# Nanobody variants against a Lactococcus HTH-type transcriptional regulator

The target is an HTH-type transcriptional regulator from Lactococcus.

Target sequence: MISRRLLLFHLISDEALQDIKGGCLCGNIRRIRLDKLMTQDMLANKLYVTKQAISYWETGRRKPSIDNLIRLKHLFNVSYEELFK

Starting nanobody, numbered sequentially along the chain: QVQLQESGGGLVQAGGSLRLSCAASGQTSSIAVMGWFRQAPGKEREFVALIASRGGSTYYADSVQGRFTISRDNAETTVYLQMNSLKPEDTAVYYCAANTASAFILEIGAVYWGQGTQVTVSS

The two are predicted to dock like this:
């Protein structure tokens, strides 16, 4: 269930999310992508973003938007706990 | 459907080399990515390397970067893992895997697995 309530939750606390979970997210995106045998190009195509955006997310240079985070979670079919652990 | 068969595992001394092979059969034209995972006793399976069918892009786990090389043959039906400078920590069952392309934009394709080949690195 990726719902509007989950989207609103993340919009409310973006700075707190960054402080608490910043380093864990970038490494987890790369790990889960590779565990599913996906190239950065494949993930970018599935999310309608550039390969460079994926690279920035995975190196921690930028974080995904709330919308892209929800789409990542759904595409990977994982819990938010797995995505941020 | 895709079937994968690994070969090339065995016993090797630390510092040595092995070359693993993975032959794919069945509907191999649908394979978008092939790669290798490994699982040591009592540990979770971990990603080792992958190679894309189009463009030949490769990705490696940090623990093997610079020591292992993934490659494929011209027909893209056999993938190799050249393992150099082997360490006892590389001891594991190595699994070949293939991800087939999905036509659906929001779906990851199906992943197929081989049966595994044992690699043992003695000190």
């Amino acid at each position: 269930m990726i719902s509007r309530r989950l989207l609103l939750f993340h919009l409310i606390s973006d700075e707190a999310l960054q402080d608490i979970k910043g380093g864990c997210l970038c490494g987890n995106i790369r790990r889960i992508r590779l565990d599913k045998l996906m190239t950065q190009d494949m993930l970018a195509n599935k999310l309608y973003v550039t390969k460079q955006a994926i690279s920035y997310w995975e190196t921690g240079r930028r974080k995904p938007s709330i919308d892209n985070l929800i789409r990542l979670k759904h595409l990977f079919n994982v819990s938010y706990e797995e995505l941020f652990k | 459907q895709v079937q994968l068969q690994e070969s090339g595992g065995g016993l090797v001394q630390a510092g040595g080399s092995l070359r693993l092979s993975c032959a794919a059969s069945g509907q191999t034209s649908s394979i978008a990515v092939m790669g290798w995972f490994r699982q040591a006793p009592g540990k979770e399976r971990e990603f080792v390397a992958l190679i894309a069918s189009r463009g030949g892009s490769t990705y490696y786990a940090d623990s093997v970067q610079g020591r292992f090389t993934i490659s494929r043959d011209n027909a893209e039906t056999t993938v190799y893992l050249q393992m150099n400078s082997l360490k006892p920590e590389d001891t594991a069952v190595y699994y070949c895997a293939a991800n087939t392309a999905s036509a659906f934009i929001l779906e990851i394709g199906a992943v197929y697995w081989g049966q595994g080949t044992q690699v043992t690195v003695s000190s």

Every structure and binding outcome here comes from prediction, and none has been measured.

## CDR2 and CDR3

The first variant combines Y59M, A98N and I108L, and it scores far below the starting design. In that design, the binder's Y59 lies against target L34, T39 and Q40 and hydrogen-bonds to the Q40 backbone. Binder A98 grazes target L37, and I108 nestles among target K36, M38, L75 and F76. The variant cannot be placed reliably, so its contacts are unknown. The starting design remains the parent, the best design so far.

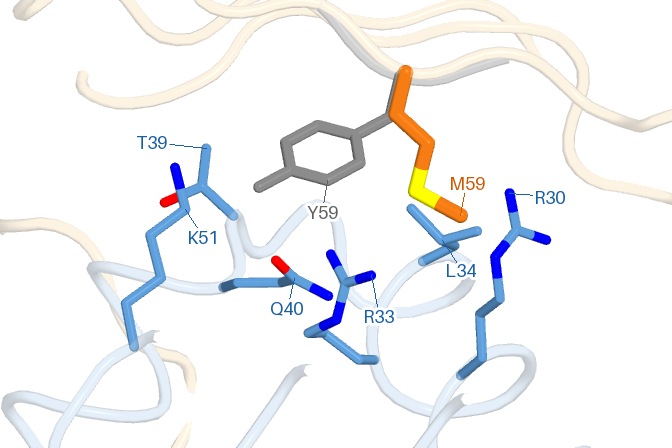
Y59M near target L34, T39 and Q40, with the variant overlaid on the parent's pose, the old side chain gray, the new one orange and target residues blue. Each close-up shows one of several predicted models, with close polar atoms joined by dashes; some don't hold up in repeat predictions, and the text doesn't count them.

Changing N99R, I105G and E107I together is predicted to be severely damaging. The parent's N99 hydrogen-bonds to the backbone of target K36 and L37, I105 rests on target K46 and Y48, and the E107 backbone bonds to K46. No dependable binding mode emerges, and blame cannot be assigned among these CDR3 changes.

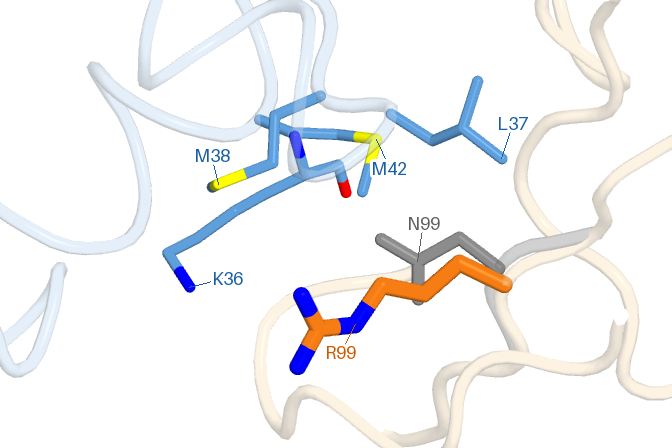
N99R overlaid on the parent's pose, beside target K36, L37, M38 and M42.

With Y59G alone, predicted affinity increases. The tyrosine's packing against target L34, T39 and Q40 disappears along with its hydrogen bond, and glycine makes no lasting contact in return. The contacts do not explain the gain, though removing a bulky ring may let the neighboring surfaces settle together. This variant becomes the parent.

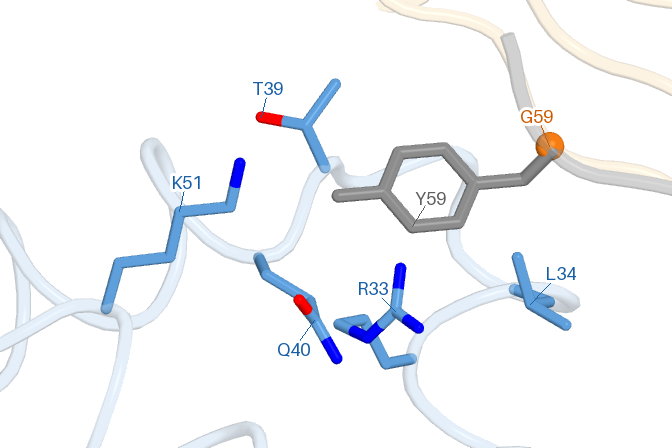
Y59G with target L34, T39 and Q40.

## CDR1 and CDR3

A variant carrying V33Q, G35I and L106V is computed to be strongly unfavorable. In the parent, binder V33 sits against target L37 and M42, G35 just reaches L37, and L106 brushes target K46, H74 and L75. The variant has no trustworthy pose. A polar glutamine may suit that greasy patch poorly, or isoleucine may crowd L37, but neither is tested alone.

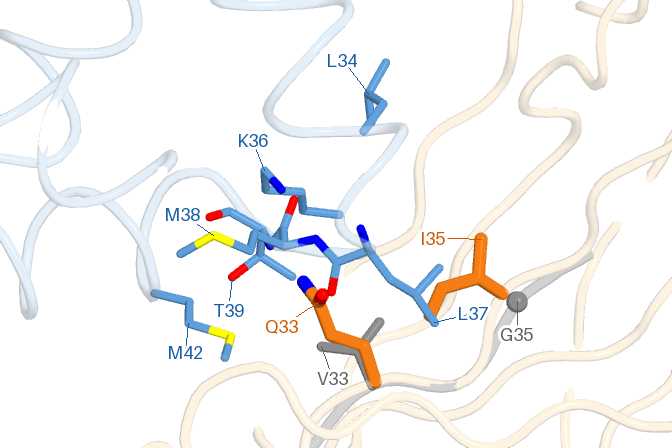
V33Q and G35I overlaid on the parent's pose, near target L37, M38 and M42.

The pair L106Y and V111I scores above the parent. Binder position 106 stays peripheral, with tyrosine only skimming target L75. At 111, valine hardly reaches target K36, whereas the longer isoleucine packs against it, plausibly using the hydrocarbon stretch of the lysine. That is a possible source of the gain, although the two changes are not separated. Both are carried forward.

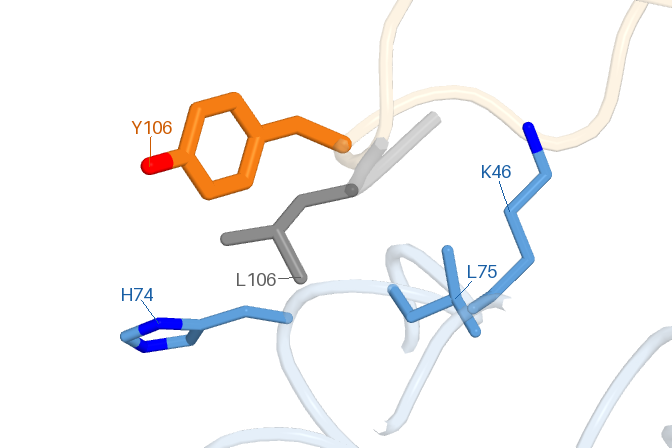
L106Y with target K46, H74 and L75.

## CDR2 and CDR3 around target K36 to T39

Predicted affinity increases when A52D, N99R and I105P are introduced together. Binder D52, like the alanine before it, only grazes target T39. R99 keeps the hydrogen bond to the target's K36 backbone and the packing against L37, but gives up the bond to the L37 backbone. P105 rests on target Y48 as isoleucine did. Elsewhere, binder I111 shifts from K36 to L37, and I108 loses target F76.

These contacts offer no clear reason for the improvement, though proline may stiffen CDR3 in a useful shape. N99R also appeared in the damaging second variant, so arginine is evidently acceptable in at least some settings. All three changes enter the parent.

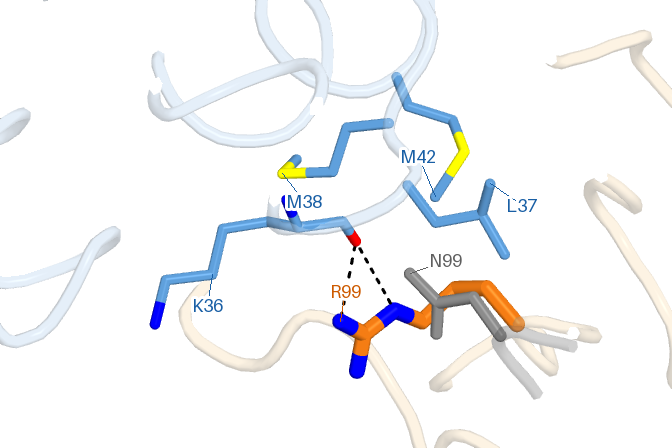
N99R with target K36, L37, M38 and M42.

The single change S57W is predicted to be highly damaging. The parent's small CDR2 serine sits at the fringe of target D41 and K51, and with tryptophan the complex can no longer be modelled with confidence. A large, rigid ring probably does not fit beside these charged residues. Serine stays.

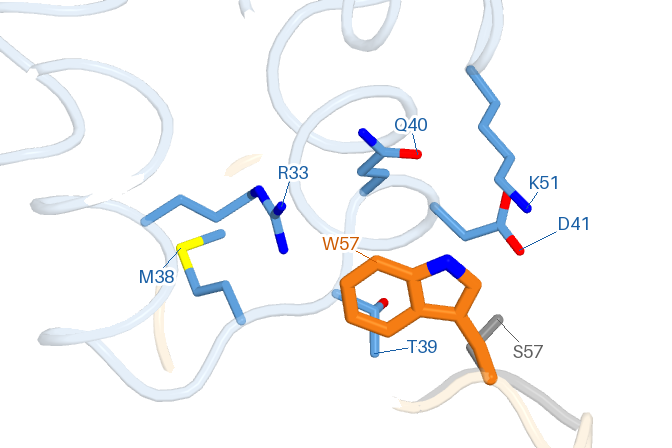
S57W overlaid on the parent's pose, near target T39, Q40, D41 and K51.

## The surface around target L37, M38 and M42

Together, V33W and I108Y score far below the parent. Both put large aromatics where branched aliphatic residues already fit: binder V33 against target L37 and M42, and I108 against target K36, M38 and L75. No convincing pose is found. Overfilling is a reasonable inference, but it could arise at either site.

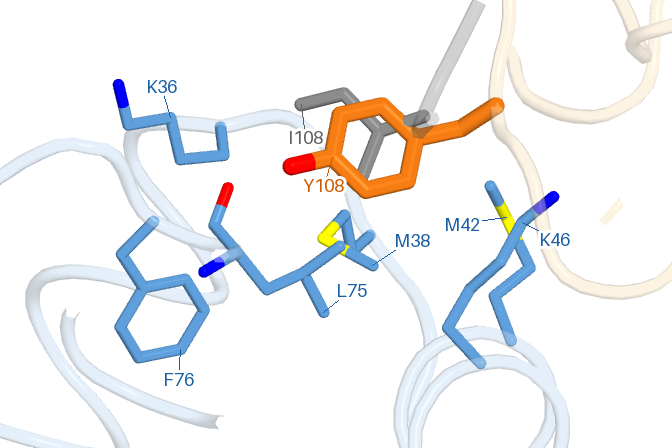
I108Y overlaid on the parent's pose, among target K36, M38, L75 and F76.

V33F by itself sharply decreases predicted affinity. Phenylalanine keeps target M42 but trades L37 for T39. The disturbance spreads: binder L50 leaves target L34, the Y60 backbone loses its hydrogen bond to target R30, and P105 comes off target Y48. The ring seems too large for the valine's place and may push the whole nanobody out of register, so V33 is retained.

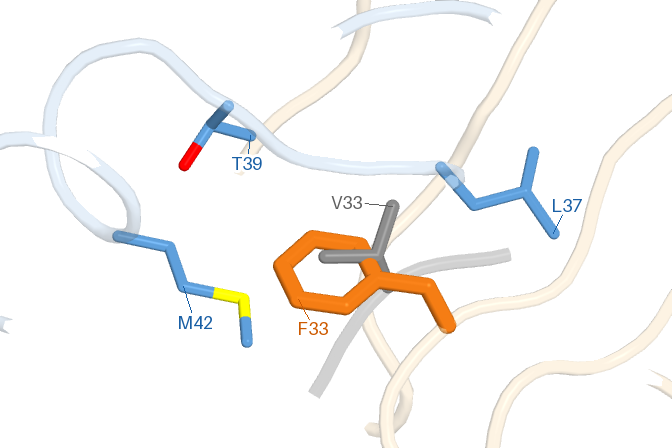
V33F with target L37, T39 and M42.

A98L is predicted to be tolerated, scoring about level with the parent. Leucine makes no more than the glancing contact with target L37 that alanine makes, and neighboring binder R99 stops packing against that residue. The extra hydrophobic bulk brings no evident benefit, and the parent keeps A98.

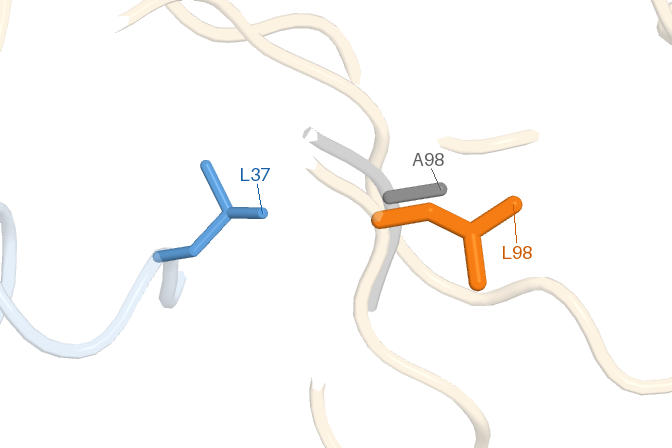
A98L beside target L37.

## CDR2 and the CDR3 contacts with target K46 and L75

The combination of S57Y, S102F and F104L is computed to be unfavorable. Binder Y57 gains packing against target T39, but CDR3 gives up backbone hydrogen bonds to target K46 at both 102 and 104. F102 has no persistent contact, and L104 only brushes the lysine. Because those bonds use the main chain, the new side chains may act by reshaping the loop. A cost from the larger residue at 57 is also possible, and none of the three is kept.

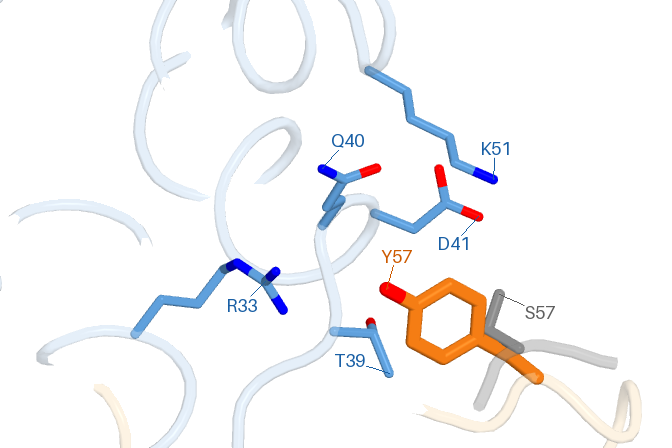
S57Y with target T39, Q40, D41 and K51.

I108L leaves predicted affinity essentially unchanged. Leucine holds on to target M38 and L75 while losing the isoleucine's contact with K36, which suggests that an aliphatic residue of this size matters more than its exact branching. It also makes I108L a less likely cause of the first variant's poor result, although the background differs. The parent keeps isoleucine.

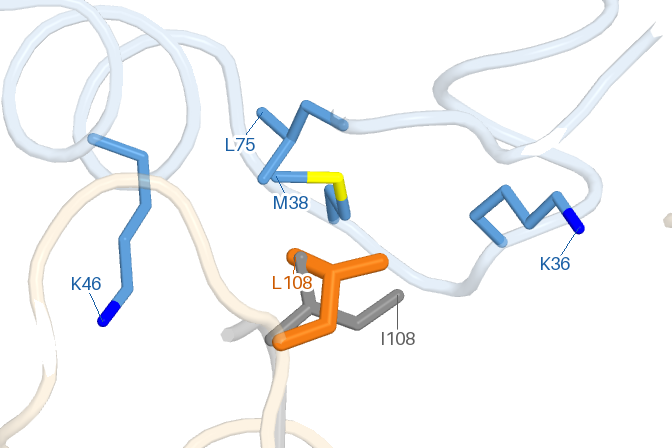
I108L with target K36, M38 and L75.

## CDR1, CDR2 and CDR3 along target L34 to Y48

The variant with A32V and L50F is predicted to be very damaging. In the parent, binder A32 makes only marginal contact with target M42, while L50 fits against target L34 and L37. The variant yields no reliable placement. Phenylalanine may overfill the space beside those leucines, but the added bulk at 32 cannot be ruled out.

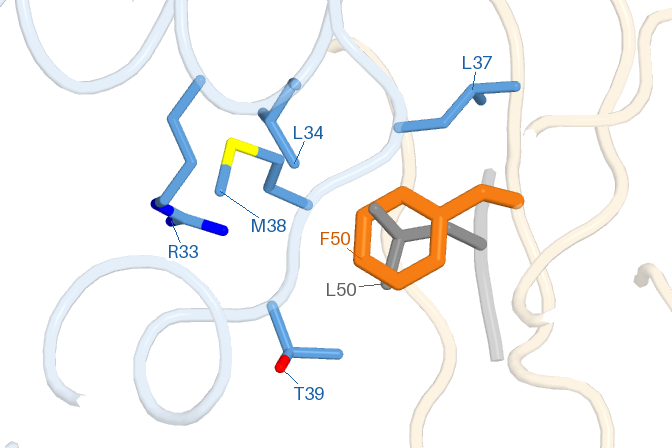
L50F overlaid on the parent's pose, near target L34 and L37.

V33M scores below the parent. Methionine preserves the valine's contacts with target L37 and M42, and binder I108 regains target F76. However, binder L50 separates from target L34 and the Y60 backbone bond to target R30 is lost, as happened with phenylalanine. A flexible chain appears easier to accommodate than a ring, yet still seems too long for this site. The change is not adopted.

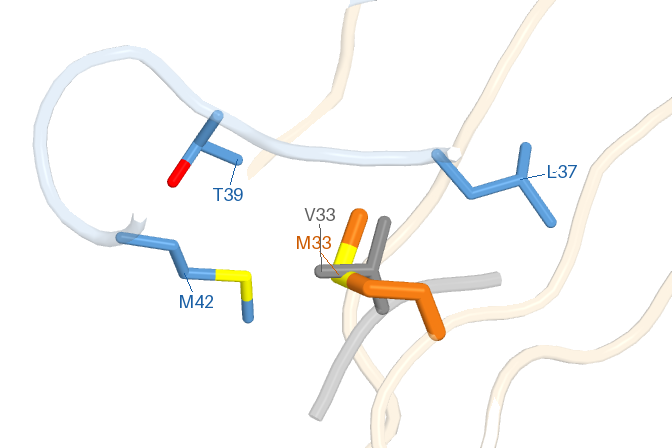
V33M with target L37, T39 and M42.

When V33M is joined by P105F and E107Q, predicted affinity decreases steeply. Binder M33 again contacts target L37 and M42, and L50 again loses L34. F105 touches target K46 as well as Y48, and Q107 maintains the backbone bond to K46. Binder R99 adds a bond to the L37 backbone, while I111 moves from L37 back to K36.

Despite the new contacts, the drop is larger than with V33M alone. Losing the proline's rigidity or the glutamate's negative charge near a lysine could contribute, but the contacts do not settle it. The parent is unchanged.

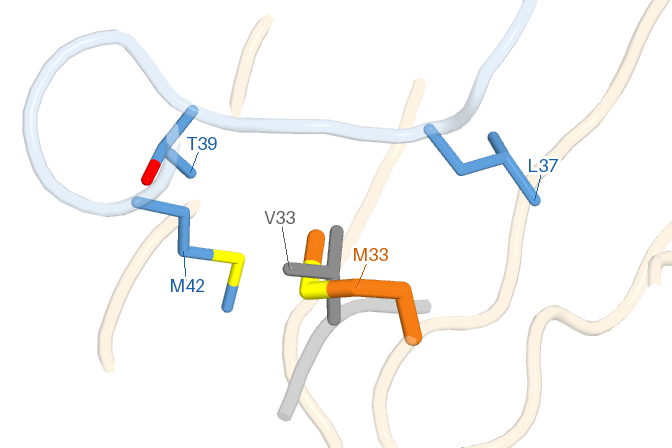
V33M in the three-change variant, with target L37, T39 and M42.

S102P is computed to be unfavorable. The serine's backbone hydrogen bond to target K46 gives way to simple packing by proline, and binder P105 loses target Y48. Proline restricts the main chain and may bend CDR3 away from the shape that holds the lysine. This agrees with the earlier S102F-containing variant, which also lost that bond and scored below the parent.

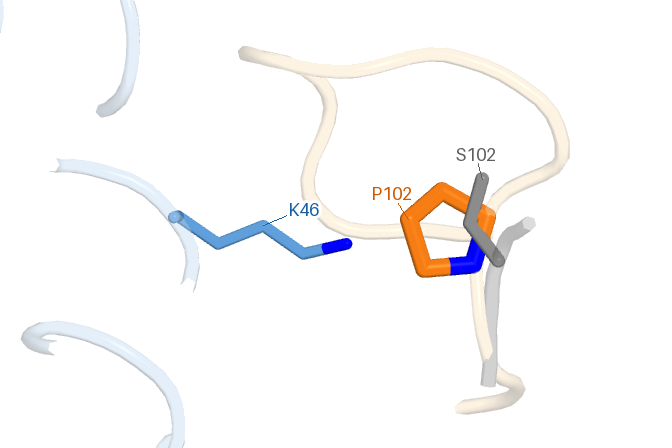
S102P beside target K46.

## What the target wants from a binder

The best design is the sixth variant, which carries A52D, Y59G, N99R, I105P, L106Y and V111I. It scores far above the starting nanobody, and its interface is predicted with confidence.

Final sequence: QVQLQESGGGLVQAGGSLRLSCAASGQTSSIAVMGWFRQAPGKEREFVALIDSRGGSTGYADSVQGRFTISRDNAETTVYLQMNSLKPEDTAVYYCAARTASAFPYEIGAIYWGQGTQVTVSS

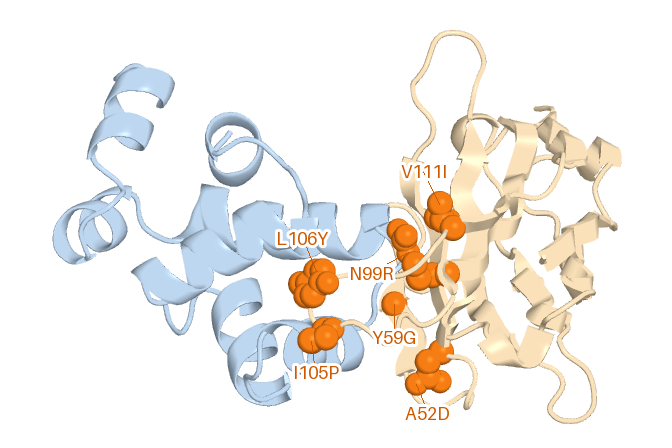
The whole final complex, with the target pale blue, the binder pale orange and side chains that differ from the start shown as orange spheres.

The predictions favor a closely fitted hydrophobic surface around target L37, supplied by binder V33, F37, L50, the arginine chain at 99 and I111. Binder F47 and L50 cover target L34, and F37 also meets D35. Position 33, which reaches target M42, does best as a compact valine. Position 108 accepts isoleucine or leucine against target M38 and L75.

Polar contacts surround this core. The binder backbone at S102, F104 and E107 hydrogen-bonds to target K46, with P105 resting on Y48 nearby, so the predictions favor preserving this CDR3 shape. Binder R99 bonds to the target's K36 backbone. In the framework, the Y60 backbone bonds to target R30 and D62 forms a salt bridge with it. Glycine is preferred to tyrosine at binder position 59, even though it makes no steady contact.

The predictions argue against larger residues at binder position 33, tryptophan at 57 and proline at 102. Aromatics at 50 and 108 are also suspect, although they appear only alongside other changes. On this target, a new local contact is not expected to help if the binder loses its hold on L34, R30 or K46 in exchange.